Student: The target is the Ras-associating domain of Caenorhabditis elegans 1-phosphatidylinositol 4,5-bisphosphate phosphodiesterase epsilon-1: QIFVLRITGAFADETAITVHSESGSTVKTVMQQALLNAGKNADQVEEYVLIEESLPAPSGEDPIEQRVLPLNEPIMDAVACWNGSMRRFVLRKKGS

The starting design is a 67-residue minibinder: QRLLSARDEYEFEVARMLVDLFAENREVFRRSPRYDRIVRNFREVLERYRERYPAEYEAFRRILREQ

A model of the two together, with the target as the first chain:
């Protein structure tokens, strides 16, 4: 089954990129596809992290929370475990 | 106020992305043994933003009604 994700951060201008992946795909596979869709080389996947950002409350002063997703995590498990927070995925180059 | 405006733009993008994520993956989610939890989680988030993003809230509700 095909799972569709929106990922920000692959472009400097905040444009989101759409990734089509098998629903059983790992974080690594999704990152590789996002890099390819952005015109980059999938070999570069180790230079990046996929971050799950959580916005804890509307218009609150609380900081946006971030979790770096392990490469071997099934991406569908990450999405299925969202617990009432607004969340999005951000691809970020390490050290940036 | 500038920080609130930037925060508002971020919130709008995330609310939009949640609705799009659910709409694009509706059938994958419906087949998940966690479907009811996924629906509850998305609903709770969009209800918190209902007054600020009523169009996104109503879009989500329409998707649920269309099965």
């Amino acid at each position: 089954q095909i799972f569709v994700l929106r990922i920000t951060g692959a472009f400097a201008d905040e444009t989101a990129i759409t990734v089509h992946s098998e629903s059983g795909s790992t974080v690594k596979t999704v990152m590789q596809q996002a890099l390819l869709n952005a015109g980059k080389n999938a070999d570069q996947v180790e230079e990046y992290v996929l971050i799950e950002e959580s916005l804890p409350a509307p218009s609150g002063e609380d900081p946006i929370e971030q979790r770096v997703l392990p490469l071997n995590e099934p991406i569908m498990d990450a999405v299925a475990c969202w617990n009432g927070s607004m969340r999005r995925f951000v691809l970020r180059k390490k050290g940036s | 106020q500038r920080l609130l405006s930037a925060r508002d733009e971020y919130e709008f993008e995330v609310a939009r992305m949640l609705v799009d994520l659910f709409a694009e993956n509706r059938e994958v989610f419906r087949r998940s043994p966690r479907y009811d939890r996924i629906v509850r989680n998305f609903r709770e988030v969009l209800e918190r933003y209902r007054e600020r993003y009523p169009a996104e809230y109503e879009a989500f509700r329409r998707i649920l009604r269309e099965q």

Where do they meet?

Tutor: All structures and binding effects here come from computation rather than measurement. The binder's first helix crosses the target's strands, including F3, V4, L55, R87 and R88, and reaches its helical M76 and V79. The second helix follows the target's W82 to M86 loop and approaches its P58 loop. Each candidate modifies the baseline, the best design so far.

Student: Is L18Q tolerated without loss of predicted affinity?

Tutor: Yes, predicted affinity is about unchanged, and the baseline stays. Leucine rests against target W82 and M86, whereas glutamine hydrogen-bonds to the target's R87 backbone, apparently an even trade.

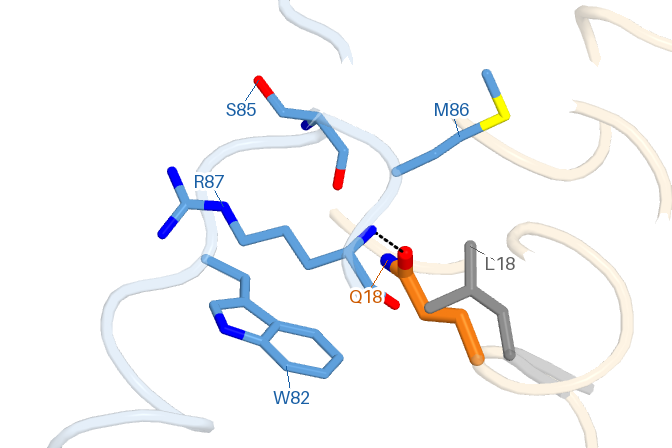
L18Q near target W82, M86 and R87, with the old side chain gray, the new one orange and target residues blue. Dashes in these pictures mark polar contacts in a single prediction; a bond that most other predictions lack is treated as absent in the text.

Student: So if I introduce F29K+E44H, does modelled binding go down?

Tutor: Yes, it is predicted to drop. Binder F29 sits against target F3, M76 and V79, while binder E44 only grazes target G84. The candidate has no reliable pose. Lysine probably suits that greasy patch poorly, though neither mutation is isolated.

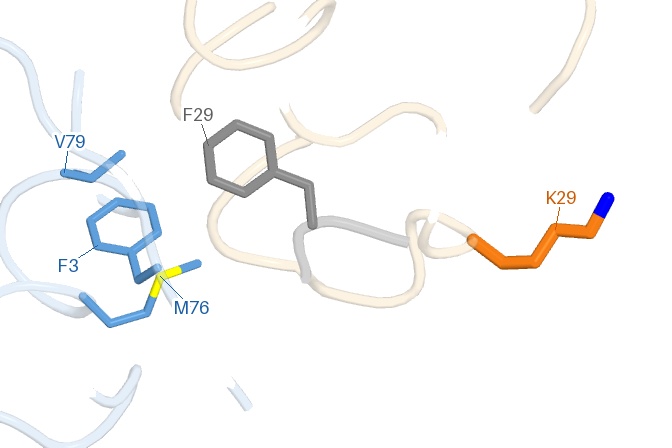
F29K laid onto the baseline pose, with target F3, M76 and V79.

Student: How would you classify F42A+R48Y: affinity-enhancing, affinity-reducing or neutral?

Tutor: Affinity-reducing, by prediction. In the second helix, F42 touches target W82, and R48 meets target P58 and hydrogen-bonds to the G84 backbone. Either loss could matter, but the new contacts are uncertain.

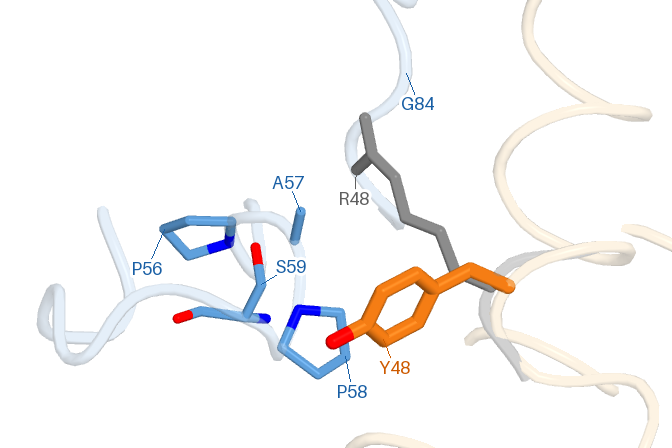
R48Y beside target P58 and G84.

Student: Is R48E alone tolerated?

Tutor: No, predicted affinity is lost, and no dependable pose emerges. Glutamate cannot donate arginine's hydrogen bond to target G84, which may matter in this baseline.

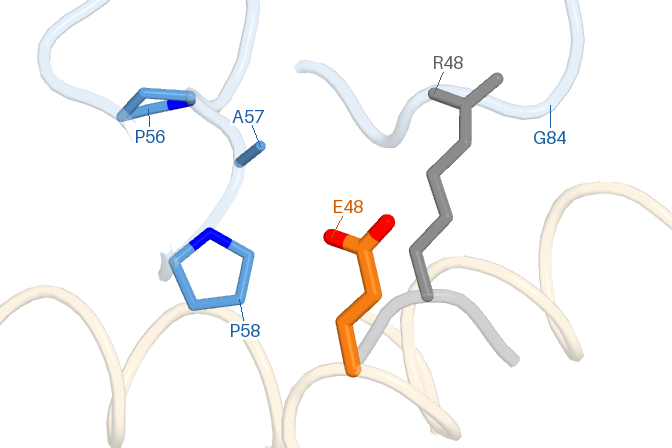
R48E near target P56, A57, P58 and G84.

Student: If I introduce V14F+L18Q+V45A, does predicted binding go down?

Tutor: No, it rises greatly in the model, and this becomes the baseline. Binder F14 keeps valine's contacts with target M86, R87 and R88 and extends to E53 and L55. Binder Q18 bonds to the target's R87 backbone, while binder A45 gains a backbone-to-backbone hydrogen bond with target G84. Plausibly the ring fills spare room and alanine lets the helix approach the loop. L18Q alone is neutral, but the contributions here cannot be separated.

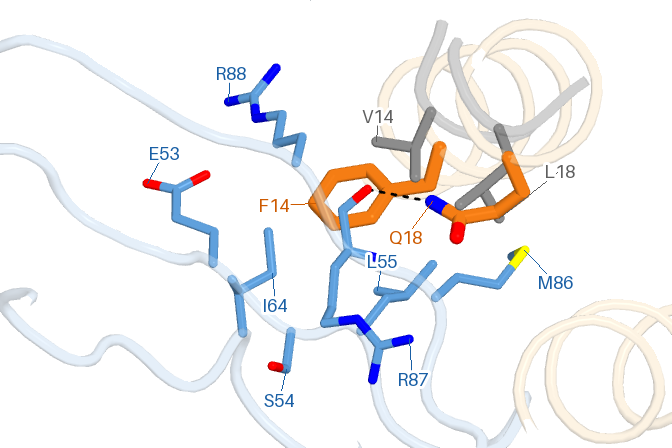
V14F and L18Q among target E53, L55, M86, R87 and R88.

Student: How does R48E classify on this baseline?

Tutor: Neutral in the predictions, so it is not kept. Binder R48 now only skims the target's loops, and glutamate lies against target A57 and P58. With no bond from arginine to target G84, there seems less to lose.

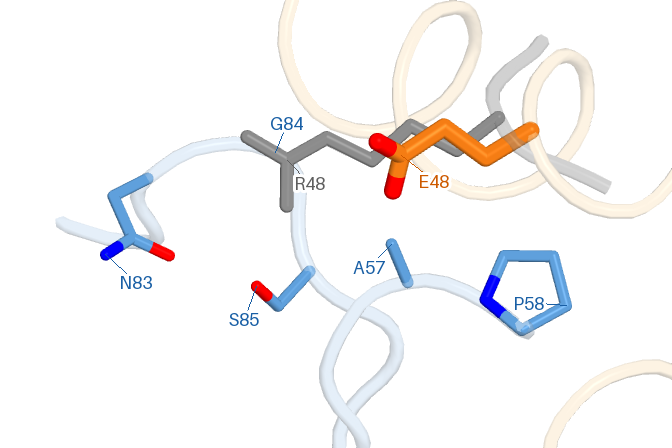
R48E with target A57, P58 and G84.

Student: Is D20E+A45M tolerated?

Tutor: No, computed affinity falls. Binder E20 gains a salt bridge to target R6, which aspartate only brushes. However, binder M45 lacks alanine's bond to target G84, and binder Y49 loses its hold on target L55 and P56. Methionine's bulk may displace the second helix.

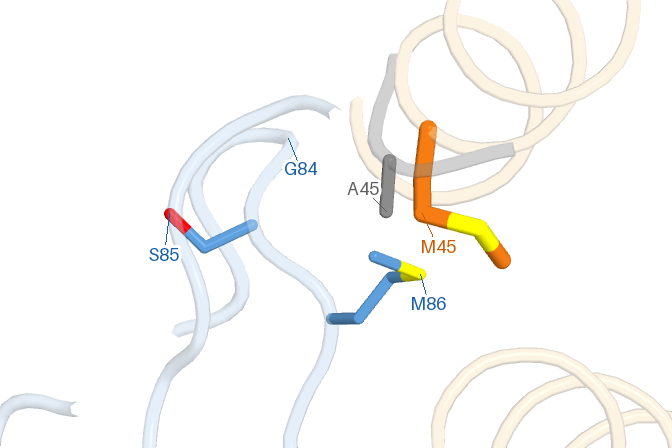
A45M against target G84, S85 and M86.

Student: With E24Q+N25F+A45V, does modelled binding go down?

Tutor: Yes, it is predicted to drop sharply. In the baseline, binder E24 pairs with target R6, while binder N25 and A45 bond to the target backbone at V4 and G84, respectively. All these links may suffer, but the candidate cannot be placed reliably.

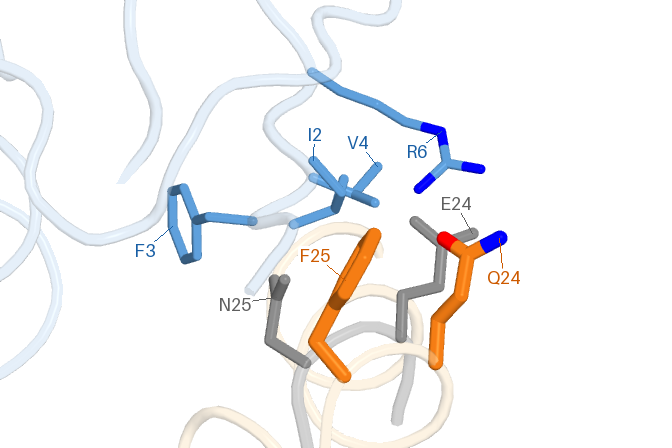
N25F and E24Q laid onto the baseline pose, with target F3, V4 and R6.

Student: Is M17I enhancing, reducing or neutral?

Tutor: Affinity-enhancing in the model, and it joins the baseline. Methionine touches target R6 and R88, while isoleucine keeps only R88. The contacts don't explain the gain.

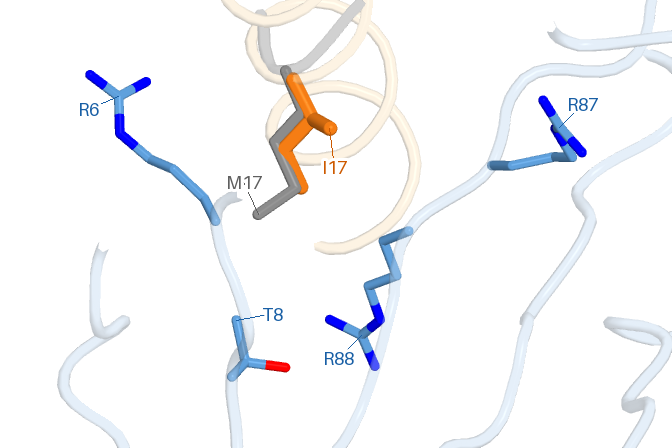
M17I near target R6, T8 and R88.

Student: Can the binder take N41D without losing predicted affinity?

Tutor: No, the predicted loss is large. In the second helix, N41 hydrogen-bonds to the target backbone at C81 and W82. Aspartate hardly reaches them, and binder A45's bond to target G84 also disappears. This loop probably needs a donor, which asparagine's amide supplies and a carboxylate cannot.

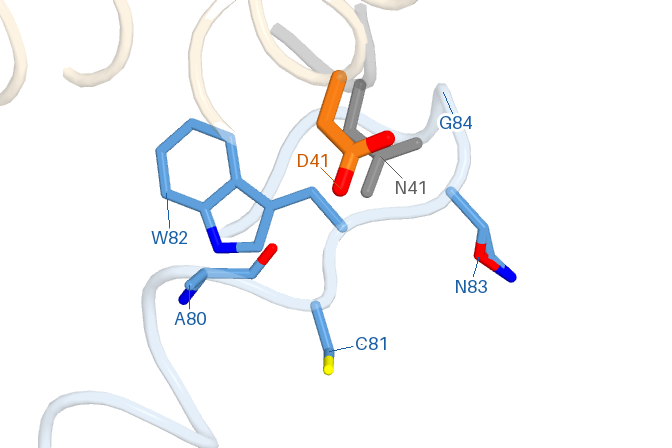
N41D beside target C81, W82 and G84.

Student: If I introduce N41R+F42H+A45F, does computed binding fall?

Tutor: Yes, steeply, by prediction. Binder N41, F42 and A45 line the target's C81 to M86 loop. Larger side chains at 41 and 45 may crowd it, though without a trustworthy pose the cause stays open.

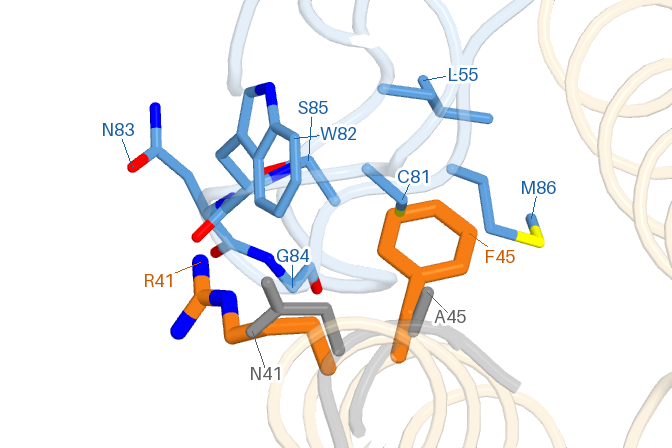
N41R and A45F laid onto the baseline pose, with target C81, W82, G84 and M86.

Student: How would you classify E9R+F22L?

Tutor: Strongly affinity-reducing in the model. Neither original first-helix residue steadily touches the target, and the candidate's placement is uncertain, so contacts offer no explanation.

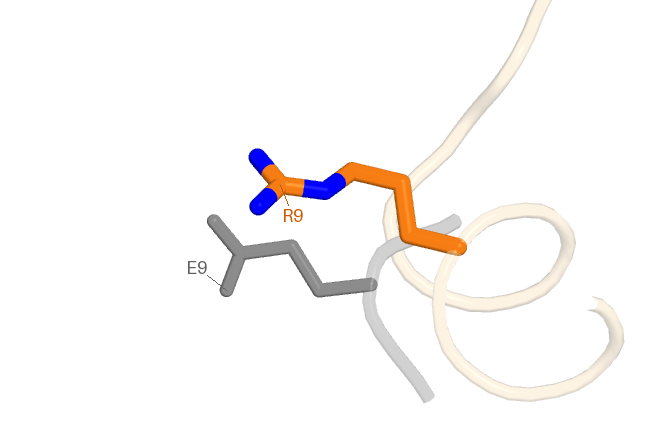
E9R, with no target residue close enough to draw.

Student: Is F14V+E24R+A45V tolerated?

Tutor: No, predicted affinity falls greatly, with no convincing pose. The binder gives up its broadly contacting F14 ring and small A45, and replaces the acidic partner of target R6 with a like charge. Any of these could contribute.

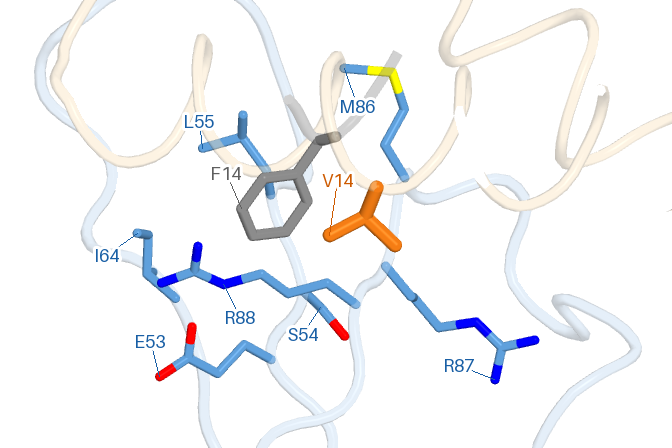
F14V laid onto the baseline pose, with target E53, L55, M86 and R88.

Student: Does L46V lower modelled binding?

Tutor: Yes, the predicted drop is large. Binder L46 only grazes target M86, and valine has no lasting target contact. That hardly explains it, but perhaps beta-branched valine supports the second helix less well.

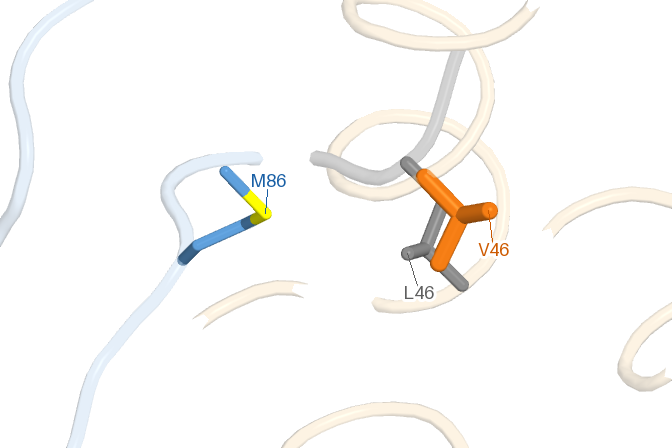
L46V near target M86.

Student: Which class does F29Y fall into?

Tutor: Strongly affinity-reducing, as computed. Phenylalanine nestles against target M76 and V79, while the tyrosine candidate has no reliable placement. Burying a hydroxyl in that nonpolar patch is probably costly.

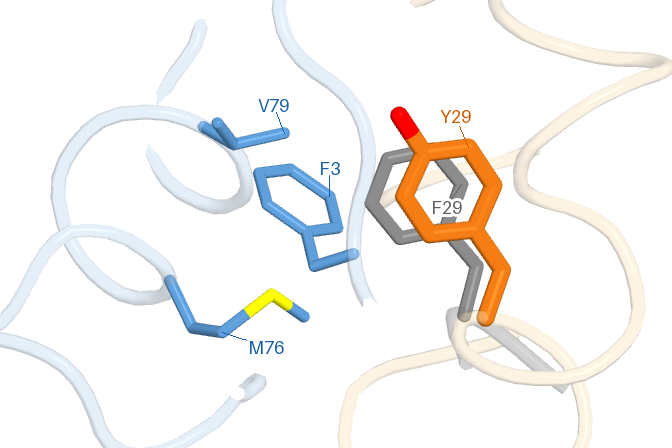
F29Y beside target F3, M76 and V79.

Student: Is Y10E+F12L tolerated?

Tutor: Yes, and predicted affinity even improves, so both enter the baseline. Binder E10 keeps tyrosine's contacts with target I64 and R88 and adds a salt bridge to R88. Binder position 12 has no steady target contact either way. Charge pairing is a plausible cause, but it is not isolated.

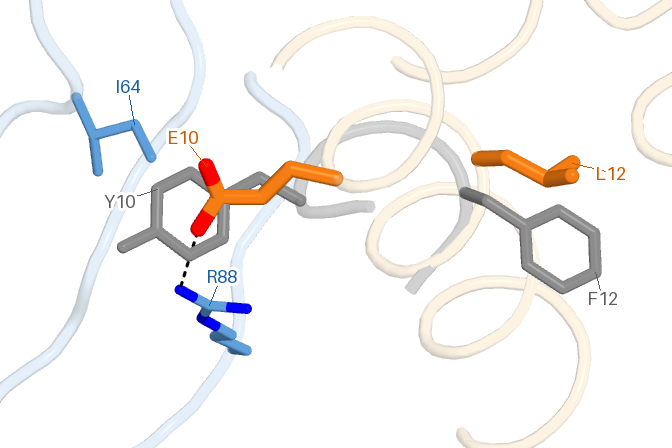
Y10E and F12L, with target I64 and R88.

Student: So if I introduce Y49L+R65E, does predicted binding go down?

Tutor: Yes, it drops greatly in the model. Binder Y49 spans target L55, P58 and M86 and hydrogen-bonds to the P56 backbone, whereas leucine retains only M86. Position 65, in the binder's third helix, has no stable contact before or after. I suspect the missing ring and hydroxyl, but cannot exclude R65E.

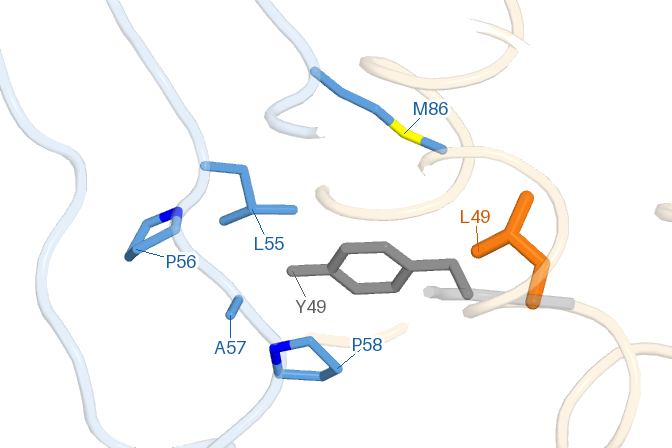
Y49L among target L55, P56, P58 and M86.

Student: How does E51R classify?

Tutor: Neutral by prediction, so the baseline stays. Neither side chain at this second-helix position engages the target steadily, and the contact shifts elsewhere seem to balance.

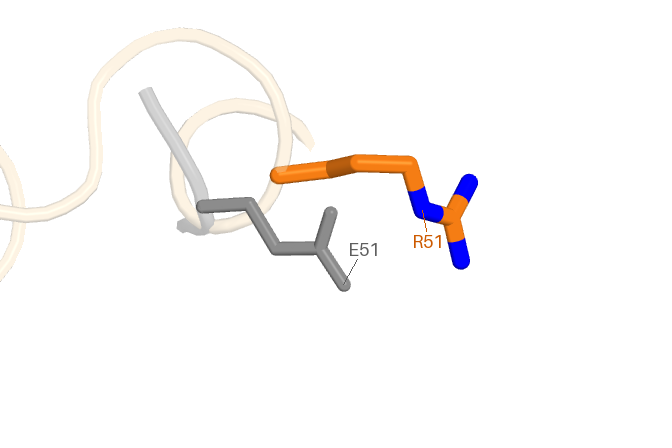
E51R, with no target residue near enough to show.

Student: Is R48E tolerated on the current baseline?

Tutor: Yes, with predicted affinity about unchanged, and it is not kept. Arginine only brushes the target's loops, and glutamate rests on target P58. This mutation seems costly only where arginine bonds to target G84.

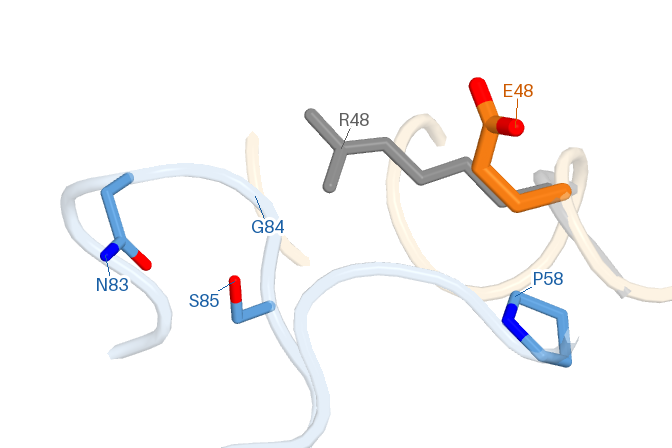
R48E near target P58, N83, G84 and S85.

Student: Which design comes out best?

Tutor: The one carrying Y10E+F12L+V14F+M17I+L18Q+V45A, predicted to bind far better than the start, with a confidently modelled interface: QRLLSARDEEELEFARIQVDLFAENREVFRRSPRYDRIVRNFREALERYRERYPAEYEAFRRILREQ

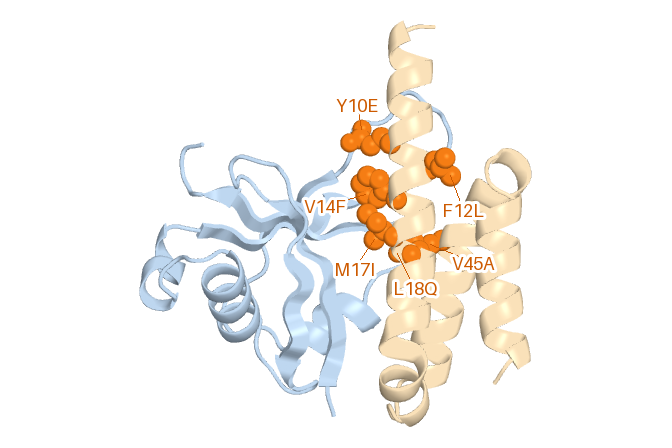
The final complex, with the target pale blue, the binder pale orange and side chains that differ from the start as orange spheres.

Student: What does this target want from a binder?

Tutor: On the first helix, the predictions favor phenylalanine at 14, across target L55 and M86 to R88, and at 29, on target F3, M76 and V79. They favor acids at 10 and 13 and isoleucine at 17 around target R88. Amides at binder 18 and 25 reach the target backbone, although leucine does as well at 18 in the starting design.

On the second helix, they favor asparagine as a donor at 41, a small residue at 45 beside target G84, and tyrosine at 49. Several of these preferences rest on combined mutations or on contacts alone. Binder positions 48 and 51 accept charge reversal in the final design.

The predictions argue against polar groups at binder 29, an acid at 41 and bulk at 45. They also favor leaving binder L46 and the E9 and F22 pair alone, despite their scant contact with the target.